Changes to an antibody Fv against a bacterial repressor protein

The target is a repressor protein from the Terrabacteria group, possibly a single domain of it: MAKSSTNVNFKLQSLRKEKNMSYESVAKEVGICKAYYWQIENGNRRLYYDLALKIANVFKLKPDELFYEYYK

The starting Fv, with heavy and light chains each numbered sequentially: VH: QVQLVQSGAEVKKPGASVKVSCKAFGYTFTSFDIHWVRQAPGQGLEWVGWIYPLSGTTNYAQKFQGRVTMTRDTSISTAYMELSRLRSDDTAVYYCARWTPMTDGFDIWGQGTMVTVSS VL: DIQMTQSPSSVSASVGDRVTIACRASESVHMALNWYQQRPGKAPQLLIYAADDLASGVPSRFSGSGSGTDFTLTINSLQPEDFATYYCQQGYAEDITFGGGTKLEIK

Modelled complex:
């Protein structure tokens, strides 16, 4: 099976850019490393539910508002 | 104190199987992947695979597909790695290690389990 | 698999020296590159993560740099406890791979 995990979460990317935040800035706020956050935004890593809550909270959203359409 | 404690050394004959245990202390066992990494005497590190203890989901390195099985028992916070159809080149120290999203790396390692496969 | 090539395979140095160790990935791993230190007879320990972030408790004489395919670990002012083997590791691909190691020996 080809590695096709790179699929940018454009909604997440747009929200981050709208707040003028770097990968590192979001990562620090939710307590993960910048490399892992980058991989989440680019669809390359598993997103645990507790992390989904934390990331969504940075943008004042519920997890489903940010992630449901991306992962359904 | 966060730590991983592994079962003791094993000596096996070719063709046998070995099952190594890795018990977690000091953190929520189900929250983070457990990876297995081996090191043959005098050699480098070789990744074997991981298990996510909450779901039991696994991912194995291609080289070990079909010979390795990773399991866990969440009631005793213990992960297991079983390697079957052992060969002499499976002789190595087998480590378990905790992966975390805080580093995207292995921040806690077990002490290692020496598995010797000899005829 | 993404192959990780370390150089040199070994280096002799003195206490107080500056040493650099290189790690090259066969394809881009972006910033998903970790470094581990392994002392003889011990399990590896995380040293650097995300290419350039120090793990907890790691002295500031250690630093990492690079992105994409070319990475460097630098040790300033070597101490006796730094004589060990160093491994890079990519965490970008699903199949994790390590470099072959660089053994740092006292001269």

All structures and binding effects described here are computed predictions, not measurements.

Mutant 1. The change is light Y92G, in CDR-L3. The tyrosine lies against target Trp38 and Asn44 and hydrogen-bonds to target Thr6, while its backbone bonds to Asn44. Versus the starting design, Y92G is predicted to bind better. Glycine only grazes target Gln39 and Asn44, but its surroundings rearrange: light His30 reaches target Tyr23, the light Gly91 backbone replaces heavy Asp104 as a partner of target Gln39, and light Met31 leaves target Lys34 and Ala35. Removing the ring may let a crowded loop settle. This becomes the working design.

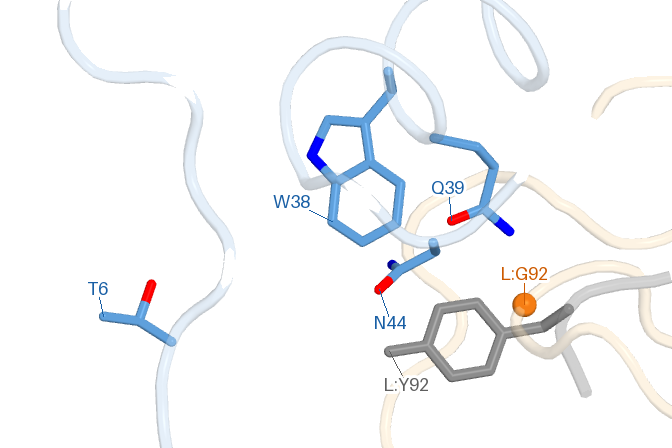
Light Y92G beside target Thr6, Trp38, Gln39 and Asn44, with the old side chain gray, the new one orange and target residues blue. Dashes in these pictures mark polar contacts in a single prediction; the text goes by what most predictions agree on, which may be fewer bonds.

Mutant 2. Heavy M102S replaces a CDR-H3 methionine that brushes target Gly31, Ile32 and Cys33. Predicted affinity for the target is maintained. Serine brushes the same residues, and the light Ala93 backbone gains a hydrogen bond to target Arg45. The long hydrophobic side chain apparently buries too little surface to be missed. The working design keeps methionine.

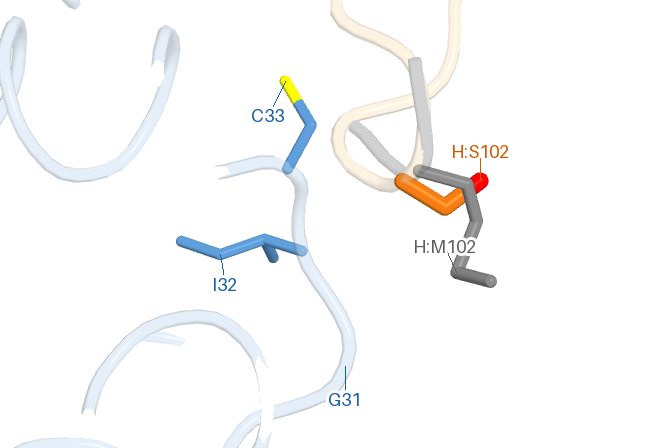
Heavy M102S with target Gly31, Ile32 and Cys33.

Mutant 3. Light A93S adds a hydroxyl to a CDR-L3 alanine in faint contact with target Gln39 and Arg45. Against the working design, A93S likely wins on predicted binding. Serine makes similarly faint contacts, now including target Asn44, and light His30 comes away from target Tyr23. A small polar group may suit these polar neighbours, but the contacts do not explain the gain. The change is carried forward.

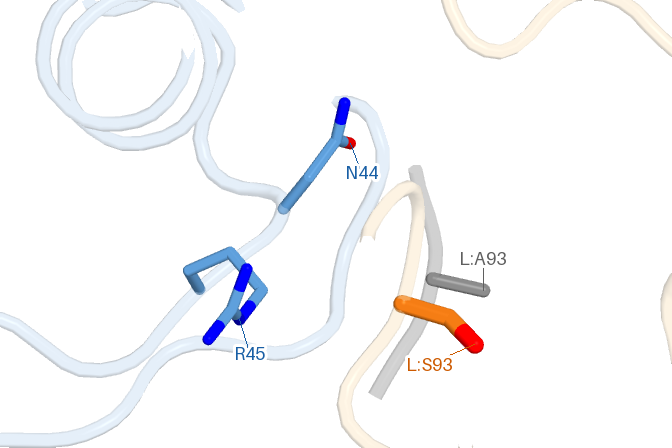
Light A93S with target Asn44 and Arg45.

Mutant 4. Heavy W99E puts an acid in place of the CDR-H3 tryptophan that rests against target Tyr36 and Tyr48. The W99E variant loses a great deal of predicted affinity. Glutamate forms a salt bridge with target Arg45, and light His30 returns to target Tyr23. However, the tryptophan's aromatic packing goes, as do backbone hydrogen bonds from heavy Met102 to target Cys33 and from light Gly91 to target Arg45. Heavy Asp104 already pairs with that arginine, so the neighbouring acids may repel each other. The change is set aside.

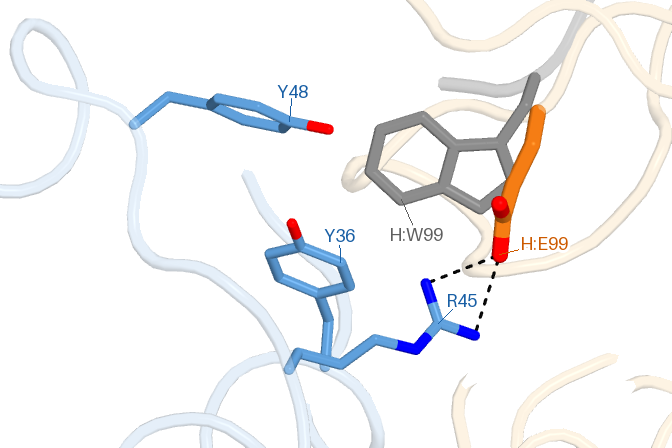
Heavy W99E with target Tyr36, Arg45 and Tyr48.

Mutant 5. Heavy W99E/D104A replaces both the tryptophan on target Tyr36 and Tyr48 and the aspartate that touches target Tyr36 and pairs with target Arg45. Versus the working design, the pair is predicted to bind better. Heavy Glu99 takes over the salt bridge, heavy Ala104 stays against target Tyr36, and light Met31 gains target Tyr23, Lys34 and Ala35. Light Glu94 leaves target Arg45. The backbone bonds lost in mutant 4 are lost again, so they alone cannot explain that drop. With Glu99 present, removing Asp104 clearly helps in the model, probably by relieving crowded negative charge; its effect alongside tryptophan is unknown. Both changes join the working design.

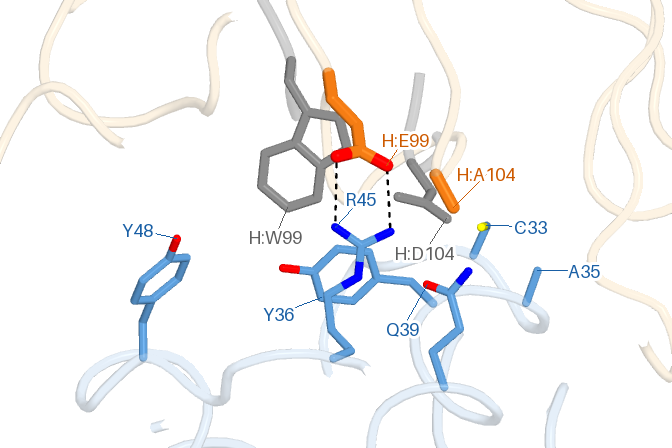
Heavy W99E/D104A with target Tyr36, Gln39, Arg45 and Tyr48 among the residues drawn.

Mutant 6. Light V29I enlarges a CDR-L1 valine that just reaches target Trp38. Computed affinity for the target is maintained. Isoleucine makes the same glancing contact, which suggests that its extra carbon finds no further target surface to cover. The working design keeps valine.

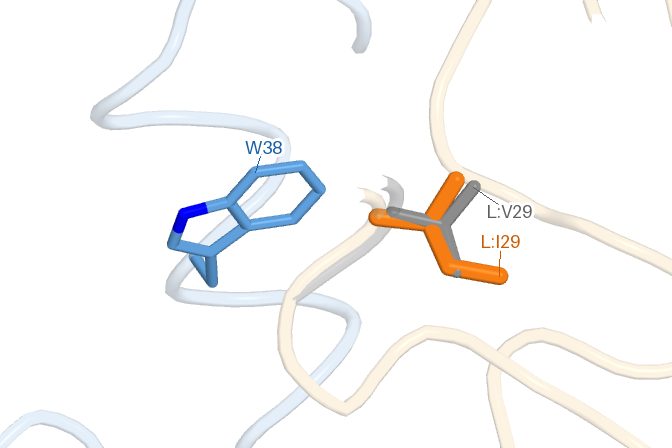
Light V29I with target Trp38.

Mutant 7. Light G92N adds an amide side chain at a glycine whose backbone, in the present working design, hydrogen-bonds to target Asn44. Against that design, G92N likely loses on predicted binding. Asparagine also bonds to target Asn44, and light Glu94 gains packing, a hydrogen bond and a salt bridge with target Arg46. Meanwhile light Met31 loses target Tyr23 and light Ala32 loses target Trp38. The new, largely polar contacts seem not to repay the disturbed CDR-L1 packing. Glycine stays.

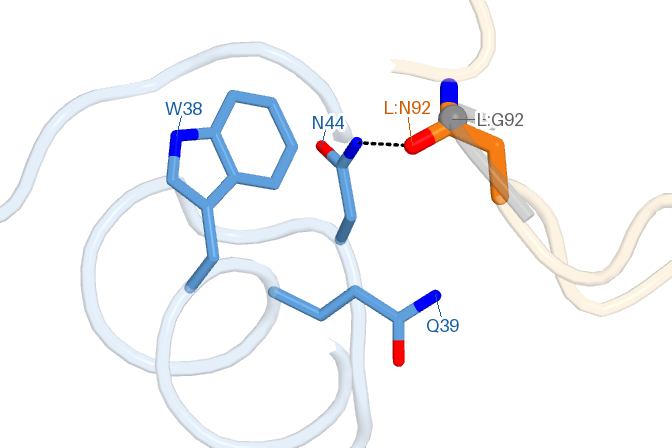
Light G92N with target Trp38, Gln39 and Asn44.

Mutant 8. Heavy E99L exchanges the glutamate paired with target Arg45 for a nonpolar residue of similar size. The E99L variant keeps its predicted affinity. Leucine lies against the same arginine, whose aliphatic stem and flat guanidinium group both offer surface for packing. The salt bridge therefore appears replaceable, perhaps because leucine avoids the cost of stripping water from a charge. The working design retains glutamate.

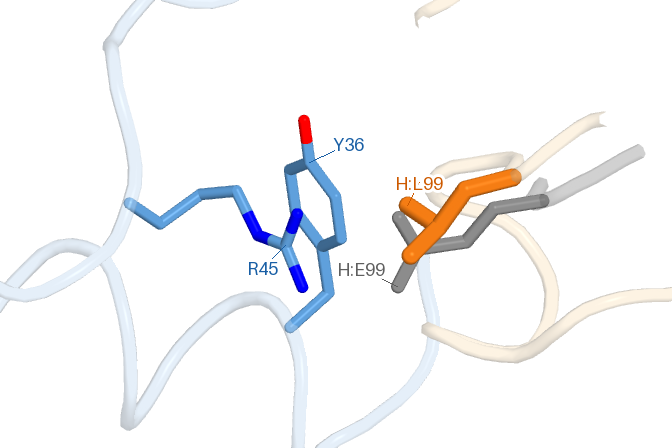
Heavy E99L with target Tyr36 and Arg45.

Mutant 9. Light G92W places the largest side chain where glycine makes its backbone bond to target Asn44. Versus the working design, G92W is predicted to bind far worse. Tryptophan presses against target Trp38, Gln39 and Asn44, with backbone hydrogen bonds to the latter two, but light Ala32 again loses target Trp38. The ring probably wins its own contacts at the expense of the surrounding fit. The change is dropped.

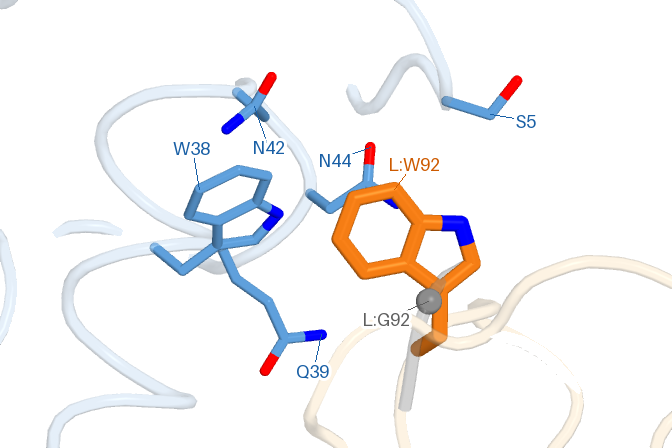
Light G92W with target Ser5, Trp38, Gln39, Asn42 and Asn44.

Mutant 10. Heavy W50R replaces the CDR-H2 tryptophan that lies against target Arg46. Modelled affinity for the target is maintained. The new arginine has no stable contact with the target. The original packing seems to contribute little, and a flexible arginine can presumably turn away from the like charge. The working design keeps tryptophan.

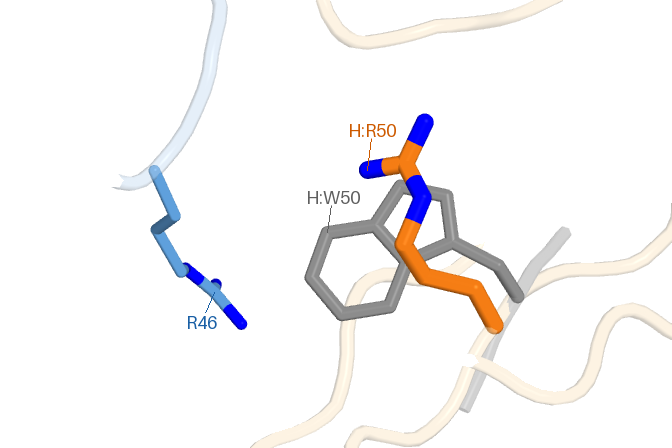
Heavy W50R with target Arg46.

Mutant 11. Light D53Q/G92S alters the CDR-L2 aspartate that forms a salt bridge with target Lys34 and the glycine bonded to target Asn44. Against the working design, the pair likely loses on predicted binding, and by a wide margin. The mutant cannot be placed reliably on the target, so its contacts are unknown. Losing the charge opposite the lysine is a plausible cause, but this mutant alone cannot separate the two changes. Neither is kept.

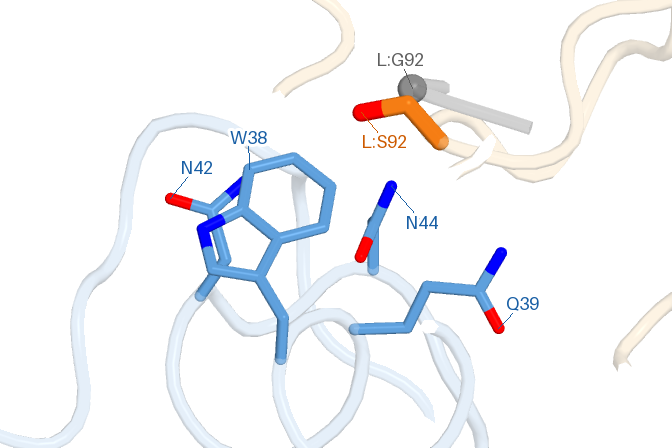
Light G92S with target Trp38, Gln39, Asn42 and Asn44, the mutant being laid onto the earlier design's pose.

Mutant 12. Light G92Y returns the starting tyrosine to the site where glycine bonds to target Asn44. The G92Y variant loses predicted affinity. Tyrosine rests on target Trp38 and Asn44 and makes backbone bonds to target Gln39 and Asn44. As with asparagine, light Met31 loses target Tyr23 and light Ala32 loses target Trp38. The result agrees with mutant 1 in a different background, strengthening the inference that bulk here disturbs the neighbouring loop. Glycine stays.

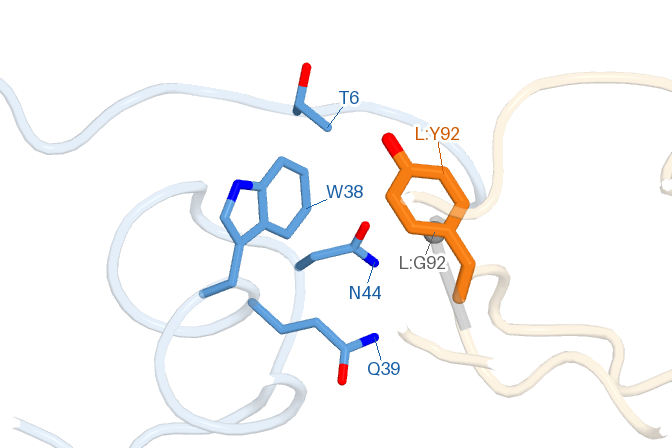
Light G92Y with target Thr6, Trp38, Gln39 and Asn44.

Mutant 13. Heavy Y52F removes the hydroxyl from a CDR-H2 tyrosine that sits against target Tyr48. Versus the working design, Y52F is predicted to bind about equally well. Phenylalanine preserves the contact, and light Glu94 picks up a salt bridge with target Lys3 without evident benefit. The ring appears sufficient for this contact. The working design is unchanged.

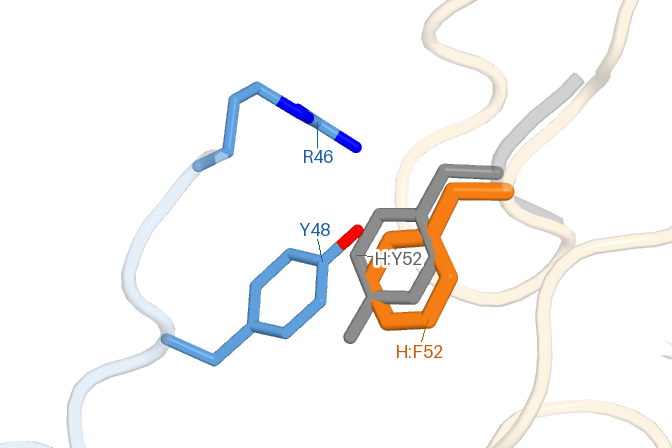
Heavy Y52F with target Arg46 and Tyr48.

Mutant 14. Heavy E99D/light D53R shortens the acid paired with target Arg45 and reverses the charge of an aspartate paired with target Lys34. Predicted affinity for the target is greatly worsened. The binder shifts position and both salt bridges disappear: heavy Asp99 only skims target Arg46 and Tyr48, and light Arg53 skims target Asp64. Repulsion from the lysine, the shorter reach of aspartate, or both could be responsible. Neither change is kept.

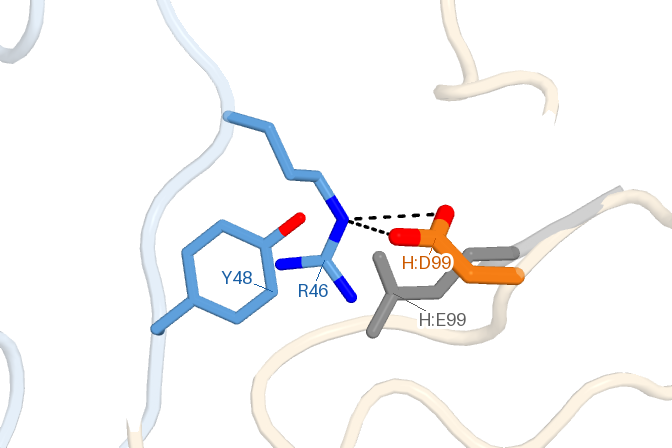
Heavy E99D with target Arg46 and Tyr48, the old binder being laid onto the new pose.

Mutant 15. Light H30F replaces the CDR-L1 histidine that contacts target Tyr23 and Trp38. Against the working design, H30F likely ties on predicted binding. Phenylalanine covers the same aromatic residues. The light Ala50 backbone gains a hydrogen bond to target Lys34, while light Met31 loses target Tyr23, Ala35 and Trp38. Either ring seems to serve, with the nearby gains and losses perhaps cancelling. Histidine stays.

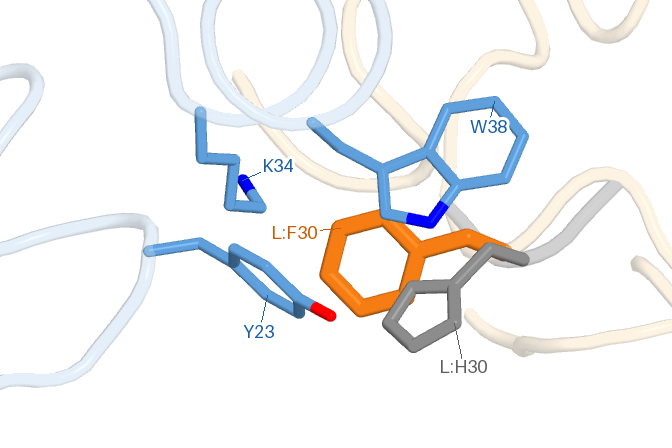
Light H30F with target Tyr23, Lys34 and Trp38.

Mutant 16. Light G92S, now on its own, replaces the glycine whose backbone bonds to target Asn44. The G92S variant keeps its predicted affinity. Serine trades that bond for contact with target Trp38, light Glu94 engages target Arg45 and Arg46, and heavy Asp33 loses its hydrogen bond to target Tyr48. Unlike the larger replacements, serine leaves light Ala32 on target Trp38, so it is probably small enough to fit. The drop in mutant 11 thus points to light D53Q, alone or in combination with the serine. The working design keeps glycine.

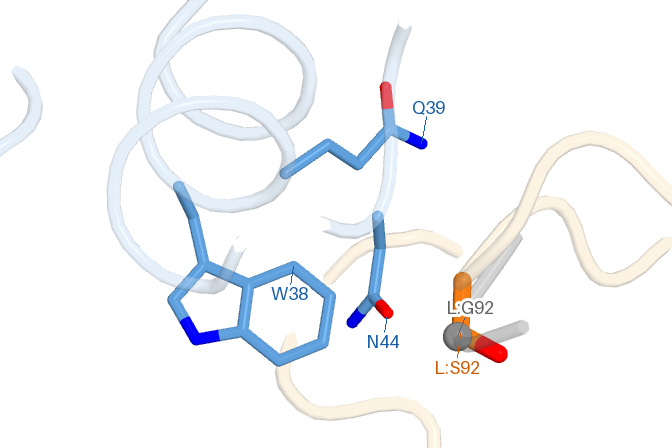
Light G92S with target Trp38, Gln39 and Asn44.

Mutant 17. Light M31W replaces the CDR-L1 methionine that spreads across target Tyr23, Lys34, Ala35 and Trp38. Versus the working design, M31W is predicted to bind worse. Tryptophan retains only target Tyr23 and Lys34, and light Asp53 loses its salt bridge to that lysine. A rigid ring probably follows this helical surface less closely than a flexible methionine and disturbs the adjacent charge pair. The change is dropped.

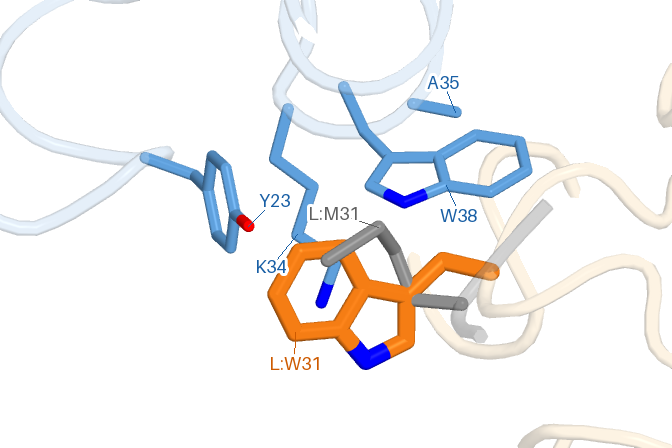
Light M31W with target Tyr23, Lys34, Ala35 and Trp38.

The best design overall is mutant 5, which carries heavy W99E/D104A and light Y92G/A93S. It is predicted to bind far better than the start, with moderate confidence in the modelled interface.

Its sequence: VH: QVQLVQSGAEVKKPGASVKVSCKAFGYTFTSFDIHWVRQAPGQGLEWVGWIYPLSGTTNYAQKFQGRVTMTRDTSISTAYMELSRLRSDDTAVYYCARETPMTAGFDIWGQGTMVTVSS VL: DIQMTQSPSSVSASVGDRVTIACRASESVHMALNWYQQRPGKAPQLLIYAADDLASGVPSRFSGSGSGTDFTLTINSLQPEDFATYYCQQGGSEDITFGGGTKLEIK

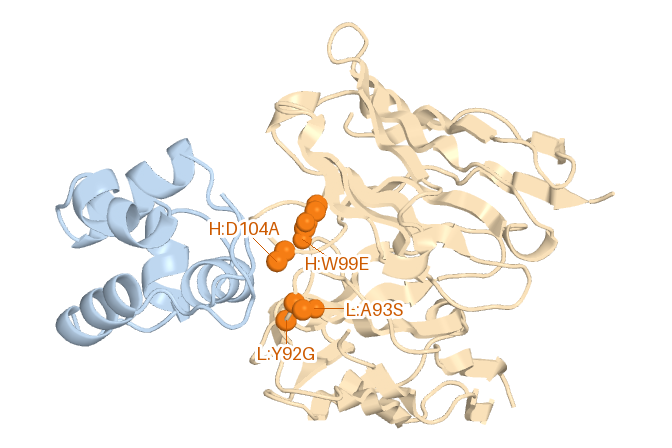
The whole final complex, with the target pale blue, the binder pale orange and the side chains that differ from the start as orange spheres.

On the light chain, the predictions favor a close fit over target Tyr23, Lys34, Ala35 and Trp38, supplied by histidine or phenylalanine at light 30, flexible methionine at light 31 and the adjacent light Ala32. Light Asp52 and Asp53 pair with target Lys34, and the acid at 53 appears worth keeping, although it is changed only in double mutants. Beside target Gln39 and Asn44, CDR-L3 works through its backbone and does best with small residues: glycine or serine at light 92, and serine over alanine at light 93.

On the heavy chain, the predictions favor glutamate or leucine at 99 against target Arg45, together with alanine at 104 against target Tyr36. Heavy Pro101 meets target Ile32, Cys33 and Tyr36, and heavy Asp33 meets target Arg46 and Tyr48, but neither is tested. Heavy 50, 52 and 102 and light 29 tolerate the replacements tried. The features to avoid, by these predictions, are acids at both heavy 99 and 104, asparagine or a large ring at light 92, tryptophan at light 31, and probably any loss of negative charge at light 53.